# Designing an antibody against TPR repeat-containing protein 04

An aspartate in a loop between helices marks this site on the target, TPR repeat-containing protein 04 from Orientia tsutsugamushi. The binder is an antibody Fv. Every structure and every effect on binding described here is computed, not measured.

Target, possibly a single domain: MLTDKYFNKGNSFFKLRKYQEAIKNYDVAIKCNPDSAEAYMNKGASLNELGRQQEAMESCNMAIKYDSDNVCAYQLANELAKKLKKSNLRIIN

Starting design: VH: QVQLVQSGAEVKKPGASVKVSCKAFGYTFTKYAIHWVRQAPGQGLEWVGWIIPKFGITKYAQKFQGRVTMTRDTSISTAYMELSRLRSDDTAVYYCARKVTIDRHRAFDVWGQGTMVTVSS VL: DIQMTQSPSSVSASVGDRVTIACRASQDIRNRLNWYQQRPGKAPQLLIYAASSLYSGVPSRFSGSGSGTDFTLTINSLQPEDFATYYCQQYRIAPPTFGGGTKLEIK

Predicted complex (target, then binder):
Amino acid sequence: MLTDKYFNKGNSFFKLRKYQEAIKNYDVAIKCNPDSAEAYMNKGASLNELGRQQEAMESCNMAIKYDSDNVCAYQLANELAKKLKKSNLRIIN
Amino acid sequence: QVQLVQSGAEVKKPGASVKVSCKAFGYTFTKYAIHWVRQAPGQGLEWVGWIIPKFGITKYAQKFQGRVTMTRDTSISTAYMELSRLRSDDTAVYYCARKVTIDRHRAFDVWGQGTMVTVSS
Amino acid sequence: DIQMTQSPSSVSASVGDRVTIACRASQDIRNRLNWYQQRPGKAPQLLIYAASSLYSGVPSRFSGSGSGTDFTLTINSLQPEDFATYYCQQYRIAPPTFGGGTKLEIK
Repeated sequence: MLTDKYFNKGNSFFKLRKYQEAIKNYDVAIKCNPDSAEAYMNKGASLNELGRQQEAMESCNMAIKYDSDNVCAYQLANELAKKLKKSNLRIIN
Repeated sequence: QVQLVQSGAEVKKPGASVKVSCKAFGYTFTKYAIHWVRQAPGQGLEWVGWIIPKFGITKYAQKFQGRVTMTRDTSISTAYMELSRLRSDDTAVYYCARKVTIDRHRAFDVWGQGTMVTVSS
Repeated sequence: DIQMTQSPSSVSASVGDRVTIACRASQDIRNRLNWYQQRPGKAPQLLIYAASSLYSGVPSRFSGSGSGTDFTLTINSLQPEDFATYYCQQYRIAPPTFGGGTKLEIK
């Protein structure tokens, strides 16, 4: 019940493109239910929209931990890996 | 209509290999994981592993590690399970099943009709 | 791996009877439990998900209850088509694991 409330509230903020507010609500949902793969997944998507790719990858890995055959999580992880590779090349220089 | 259709029954000798196919109809094959589950005659259900067709990523139950290979051909929406070094206790019906999320919960909502594999000397 | 124990292994009943089937997990799985029905010679079919939610098209005479480690499937007013084997399956912790099944036979 409480997990569903905050997960749904996070989704509403996500649809409004209010990604920081979405993340706050997904974090509450995760605190109530630490094995919510969906909350980790949507948090990762929100972090990616904000350009916070390393944090997004960490959240995506938690989604995979709790739903190991989640197709969307692997798709996001692949996208994030490409973004992080480009960022790391710039830092090395 | 969502459907998984499997290849026909197989009779094999011990030490041989078998490859079972599972063709998907009525949905986007690459959007869902496919699990394989077997059932020995008169026995319960035993999970074998899964494949994510989009990426070819697999996970196998520990008892089958090294003997099972799961593959797919996305161009014909077909998943495969190959089991090698067959023994008589591999005699079972082998099912493929689609994993879905319903209201944030996970289940196997569509199953293939099953493929009987008989291993006898 | 989480062990799922079903009881009884078989039960004999008559049309119209009420039957209860038990499933126990070796550790807490919250409500991450599914029930499947398997008629003779057929593939399993999803019956209940999330311990108590009926899958689309499943008759209301089926109900599920429980959370944590102890779960039940109840069939009110048995029909001829309900004589089958029933399996519980957990999905909280990989790998997914099944109970040993309960065969429901006609008396």

That aspartate is target D69. The site also includes a loop carrying target N33 and D35, and helices presenting target F7 and Y74. Binder residues are labelled heavy or light and numbered sequentially along each chain. Each variant is made from the best design so far, called the reference, and compared with it.

## 1. Heavy R104I

Heavy R104, in CDR-H3, forms a salt bridge with target D4 and rests against F7 and E38. Isoleucine here is predicted to be harmless but no improvement, so the reference stays. It keeps the packing without the bridge, suggesting that this charge pair is dispensable.

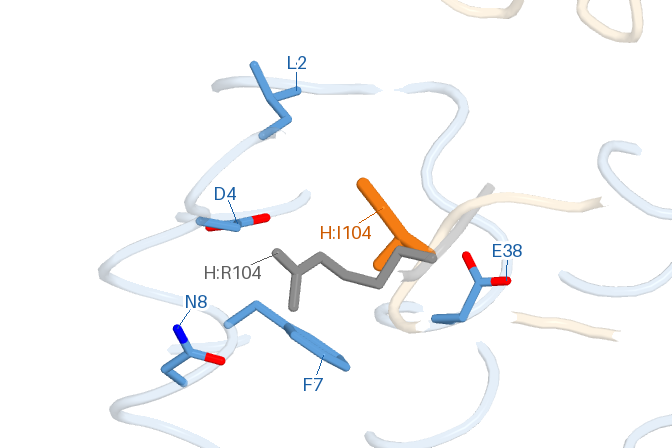
Heavy R104I near target D4, F7 and E38, with the old side chain gray, the new one orange and target residues blue. Only one of the repeated predictions is pictured each time, with dashes for its possible hydrogen bonds; only those that persist from model to model count as bonds in the text.

## 2. Heavy F55T and light R30S

Heavy F55 (CDR-H2) lies against target Y74 and Q75, while light R30 (CDR-L1) hydrogen-bonds to target N33 and pairs with D35. The substitutions are predicted to be harmful and are dropped. Threonine only grazes target N78, and serine makes no lasting contact. Either loss could be responsible.

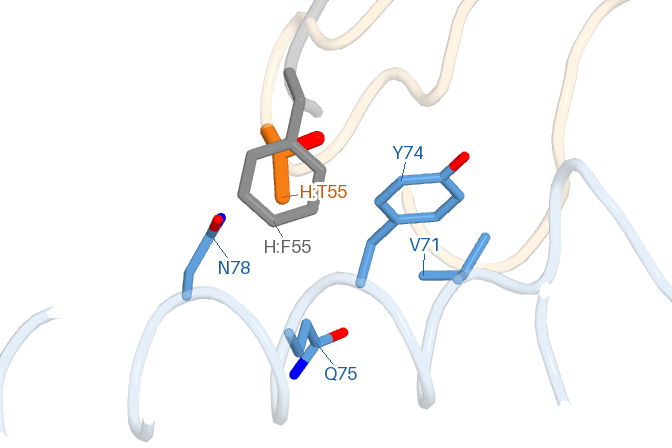
Heavy F55T beside target Y74, Q75 and N78.

## 3. Heavy D103N and light R32Y

Heavy D103 (CDR-H3) has no stable target contact, and light R32 (CDR-L1) forms a salt bridge with target D35. Predicted to be helpful, this pair enters the reference. The tyrosine hydrogen-bonds to target N33. The asparagine finds no partner, though removing a negative charge may suit this acidic site. This variant cannot separate their contributions.

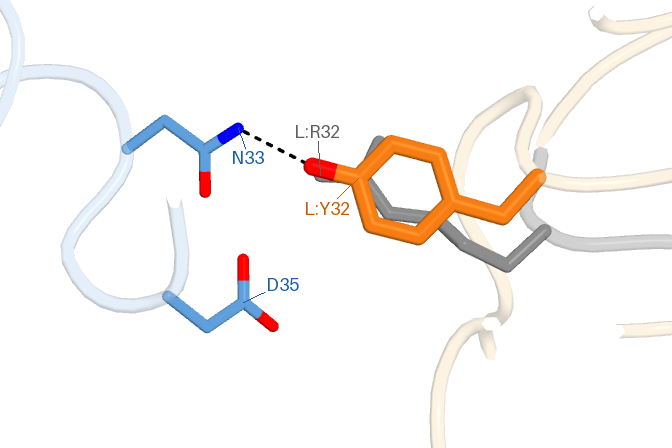
Light R32Y with target N33 and D35.

## 4. Heavy W50Q and light R30K

Heavy W50 (CDR-H2) covers target S68 and D69, and light R30 engages target N33 and D35. The combination is predicted to be harmful, and the reference stands. Glutamine hydrogen-bonds to target S68 and still touches D69. Lysine keeps the polar contacts but loses packing against target N33. The broad, flat groups of tryptophan and arginine may fit better.

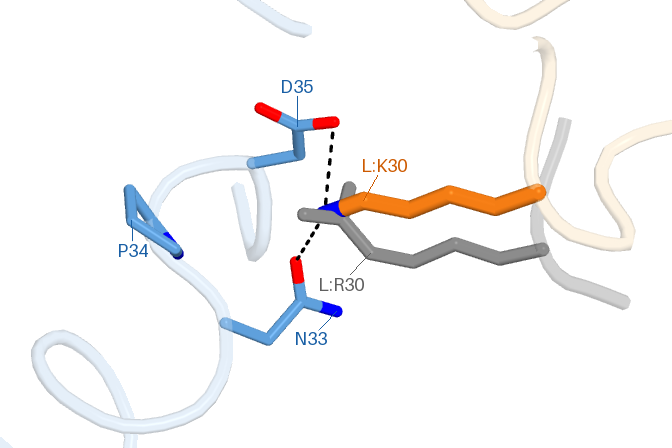
Light R30K beside target N33, P34 and D35.

## 5. Heavy I52W and light R30Y

Heavy I52 (CDR-H2) nestles among target D69, V71 and Y74, while light R30 holds target N33 and D35. This variant is predicted to be very harmful and is discarded. No reliable binding arrangement emerges, so new contacts cannot be assigned. Crowding by tryptophan and loss of the arginine's charge are both plausible causes.

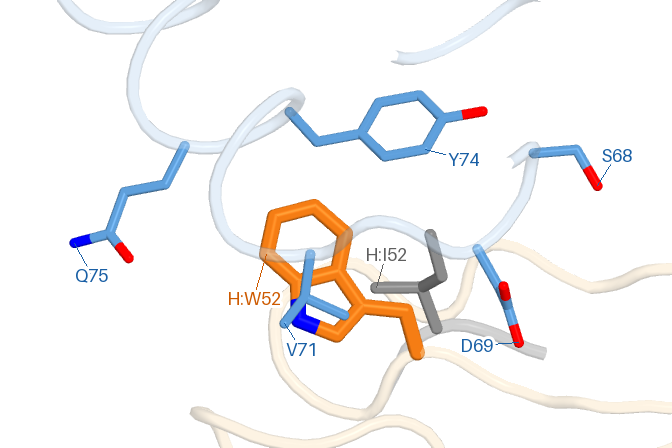
Heavy I52W among target D69, V71 and Y74.

## 6. Heavy A33S

Heavy A33, in CDR-H1, sits against target D69. Serine is predicted to be helpful and is carried forward. It preserves the packing and adds a hydrogen bond to that aspartate, probably supplying a polar partner with little added bulk.

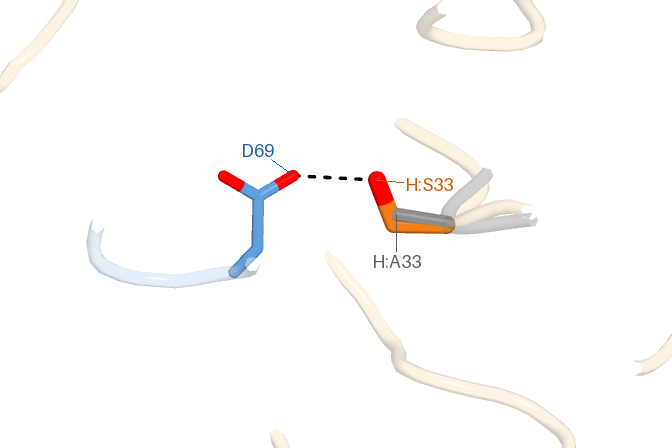
Heavy A33S next to target D69.

## 7. Heavy I57L

Heavy I57, in CDR-H2, leans on target Y74. The prediction for leucine is neutral, leaving the reference unchanged. It touches the same tyrosine, so the exact branching seems unimportant.

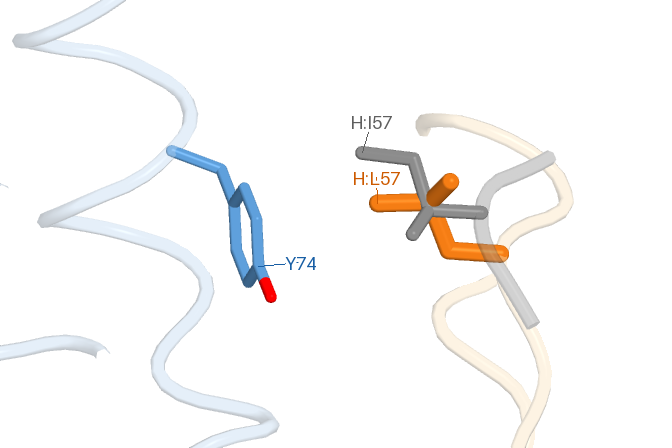
Heavy I57L with target Y74.

## 8. Heavy F55Y

In the current reference, heavy F55 contacts target Y74, Q75 and N78. Adding a hydroxyl is predicted to be harmless, without a gain to carry forward. Tyrosine keeps target Y74 and Q75 but not N78, and heavy K54 stops packing against target Q75. Retaining the aromatic ring appears to be enough.

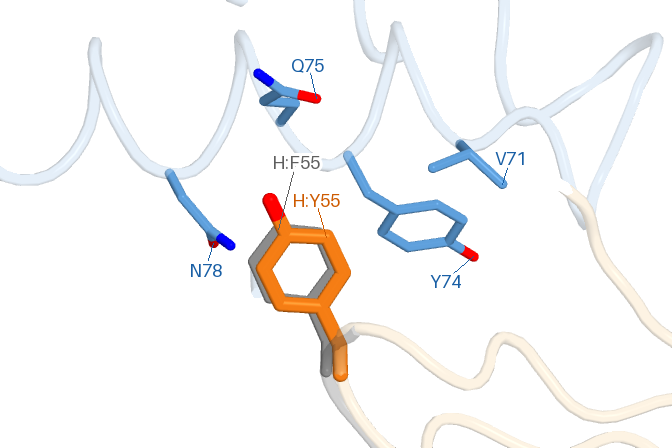
Heavy F55Y near target Y74, Q75 and N78.

## 9. Heavy T101I and heavy R104I

Within CDR-H3, heavy T101 touches target E38. Heavy R104 pairs with target D4, hydrogen-bonds to S36 and contacts F7 and E38. Together the isoleucines are predicted to be helpful, giving a new reference.

Heavy I101 stays against target E38, heavy I104 lies along target T3, D4 and F7, and heavy N103 now reaches target F7. Heavy R106 loses its salt bridge to target E38, a loss that better nonpolar packing may outweigh. Since heavy R104I alone was neutral in the starting design, the gain may depend on heavy T101I or on the combination.

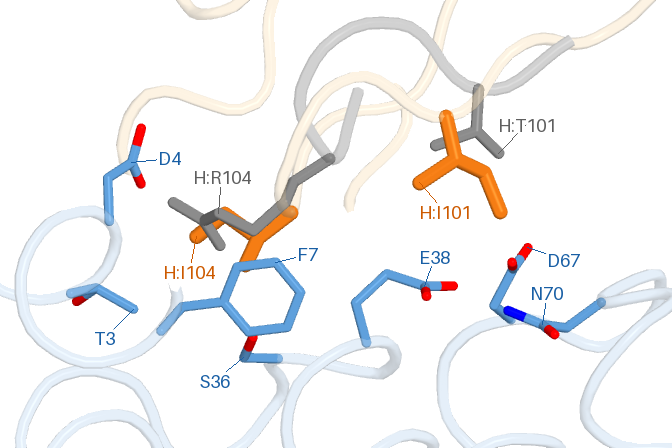
Heavy T101I and R104I with target T3, D4, F7 and E38.

## 10. Heavy S33A and heavy I104R

Heavy S33 hydrogen-bonds to target D69, and heavy I104 rests on target T3, D4 and F7. Reverting both is predicted to be strongly harmful, so the reference holds. Alanine keeps the packing but loses the hydrogen bond. Salt bridges return from heavy R104 to target D4 and from heavy R106 to target E38, while heavy N103 leaves target F7. The bridges apparently cannot repay the losses.

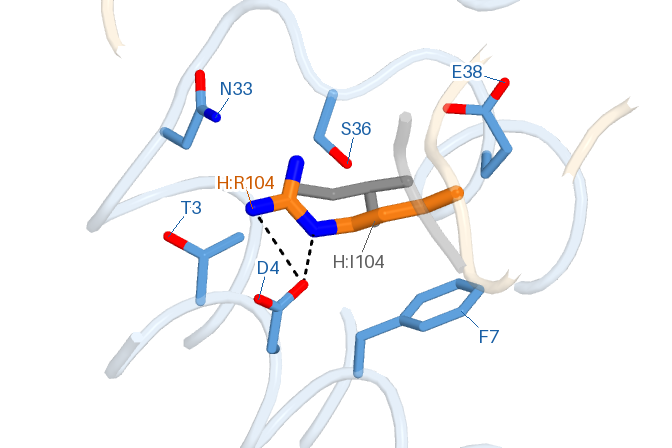
Heavy I104R near target T3, D4, F7 and E38.

## 11. Heavy I52Y and heavy F55S

Heavy I52 contacts target D69, V71 and Y74, and heavy F55 covers target Y74 and Q75. The pair is predicted to be very harmful and is not kept. Tyrosine retains only target V71, and serine merely brushes V71 and Q75. The antibody shifts, gaining contacts through heavy W50 and I57 but losing CDR-H3 packing against target T3, F7 and E38. Redistributing bulk in CDR-H2 seems to disturb the wider fit.

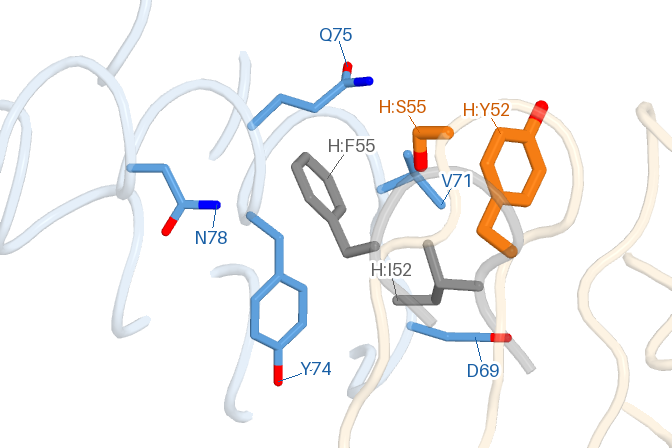
Heavy I52Y and F55S beside target V71, Y74 and Q75.

## 12. Heavy F55Q and light A50L

Heavy F55 lies on target Y74 and Q75, whereas light A50 (CDR-L2) has no persistent contact. A harmful effect is predicted, and neither substitution is retained. Glutamine skims target Y74, Q75 and N78, leucine hardly reaches target M1 and D4, and heavy I52 loses target V71. Losing the ring is a likely cause, though it is not isolated.

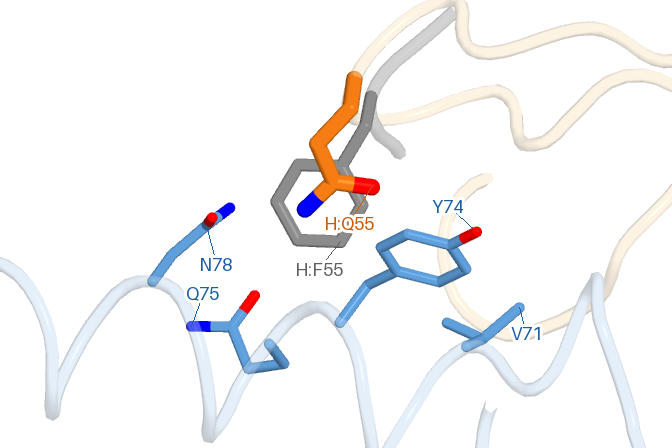
Heavy F55Q with target V71, Y74, Q75 and N78.

## 13. Light Y32R

Light Y32 now hydrogen-bonds to target N33 and D35. Restoring arginine is predicted to be harmful, so tyrosine stays. The arginine pairs with target D35 and hydrogen-bonds to S36, while heavy N103 and R106 gain polar contacts with target N8 and E38, respectively. These gains do not explain the outcome, but tyrosine's shape or its bond to target N33 may matter more.

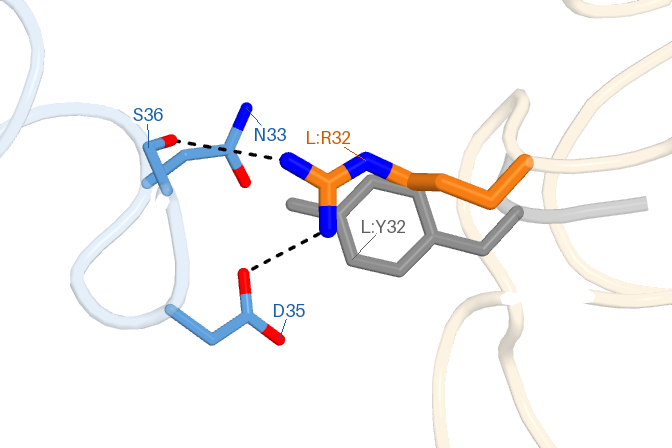
Light Y32R near target N33, D35 and S36.

## 14. Heavy I52Y and heavy R106G

Heavy I52 fits against target D69, V71 and Y74. Heavy R106 (CDR-H3) forms a salt bridge with target D67 and hydrogen-bonds to the backbone of target Y66. Replacing both is predicted to be severely harmful, and the variant is set aside. Its placement is too uncertain to show contacts. Added bulk, a lost charge pair or glycine's flexibility could each contribute.

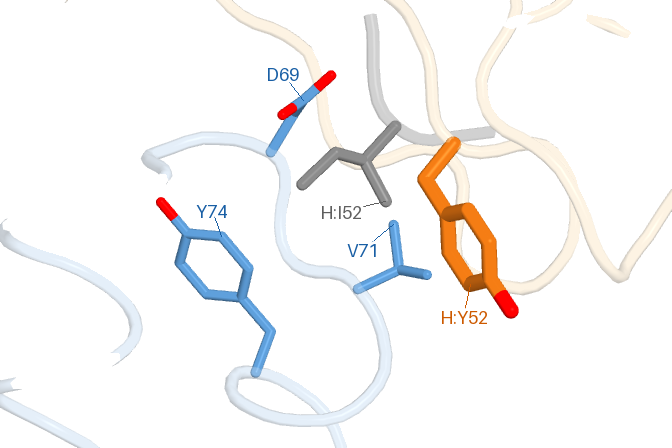
Heavy I52Y among target D69, V71 and Y74.

## 15. Light R92H

Light R92, in CDR-L3, makes a salt bridge with target D35. Histidine is predicted to be harmless, and with no advantage it is not adopted. It scarcely meets the aspartate, which light R30 and Y32 may already satisfy.

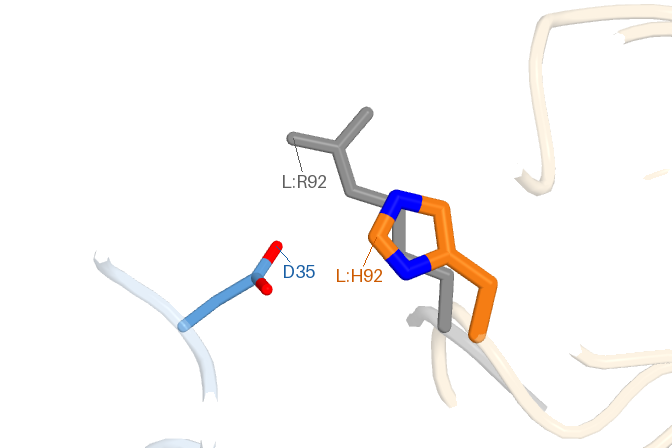
Light R92H next to target D35.

## 16. Heavy K99A

Heavy K99, in CDR-H3, forms salt bridges with target D67 and D69. Trimming it to alanine is predicted to be highly harmful, so lysine remains. Alanine only grazes target D69. Hydrogen bonds from heavy R106 to target Y66 and from light Y32 to target D35 also disappear, and new contacts elsewhere do not compensate. The lysine probably anchors the acidic loop by balancing its charge.

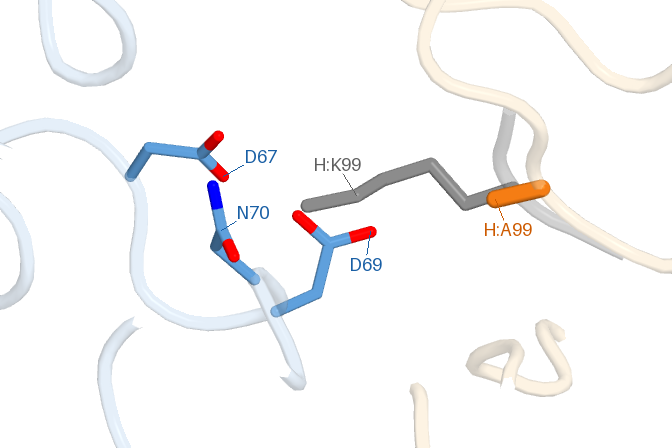
Heavy K99A with target D67, D69 and N70.

## What the target asks of a binder

The best design is variant 9, carrying heavy A33S, T101I, D103N and R104I with light R32Y. It is predicted to bind far better than the start, and its interface is modelled with confidence.

Final design: VH: QVQLVQSGAEVKKPGASVKVSCKAFGYTFTKYSIHWVRQAPGQGLEWVGWIIPKFGITKYAQKFQGRVTMTRDTSISTAYMELSRLRSDDTAVYYCARKVIINIHRAFDVWGQGTMVTVSS VL: DIQMTQSPSSVSASVGDRVTIACRASQDIRNYLNWYQQRPGKAPQLLIYAASSLYSGVPSRFSGSGSGTDFTLTINSLQPEDFATYYCQQYRIAPPTFGGGTKLEIK

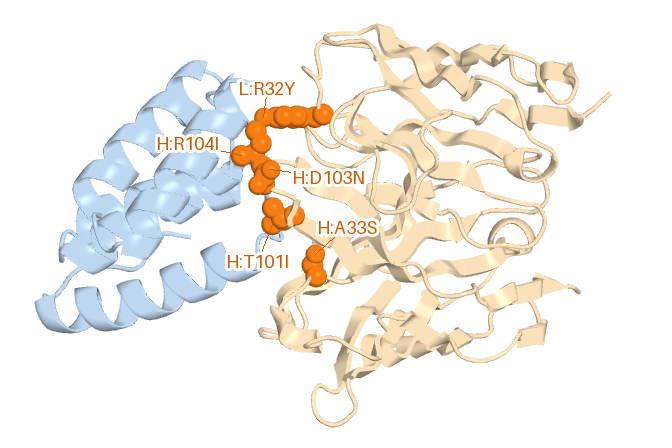
The final complex, with the target pale blue, the binder pale orange and side chains that differ from the start as orange spheres.

The predictions favor surrounding target D67 and D69 with positive charge, from heavy K99 and R106, and with hydrogen-bond partners, from heavy S33 and H35. Alongside, they favor nonpolar packing from target S68 to Q75: tryptophan at heavy 50, isoleucine at heavy 52, an aromatic ring at heavy 55, and isoleucine or leucine at heavy 57. Isoleucines at heavy 101 and 104 together suit the patch around target F7 and E38. At target N33 and D35, the favored partners are light Y32 and R30, while light 92 tolerates histidine.

The predictions argue against removing heavy K99 or returning light 32 to arginine. Large aromatics at heavy 52 and polar, ringless residues at heavy 55 also look best avoided, although that evidence comes from paired substitutions. A salt bridge is not automatically a gain: positive charge appears most valuable at the loop bearing target D67 and D69.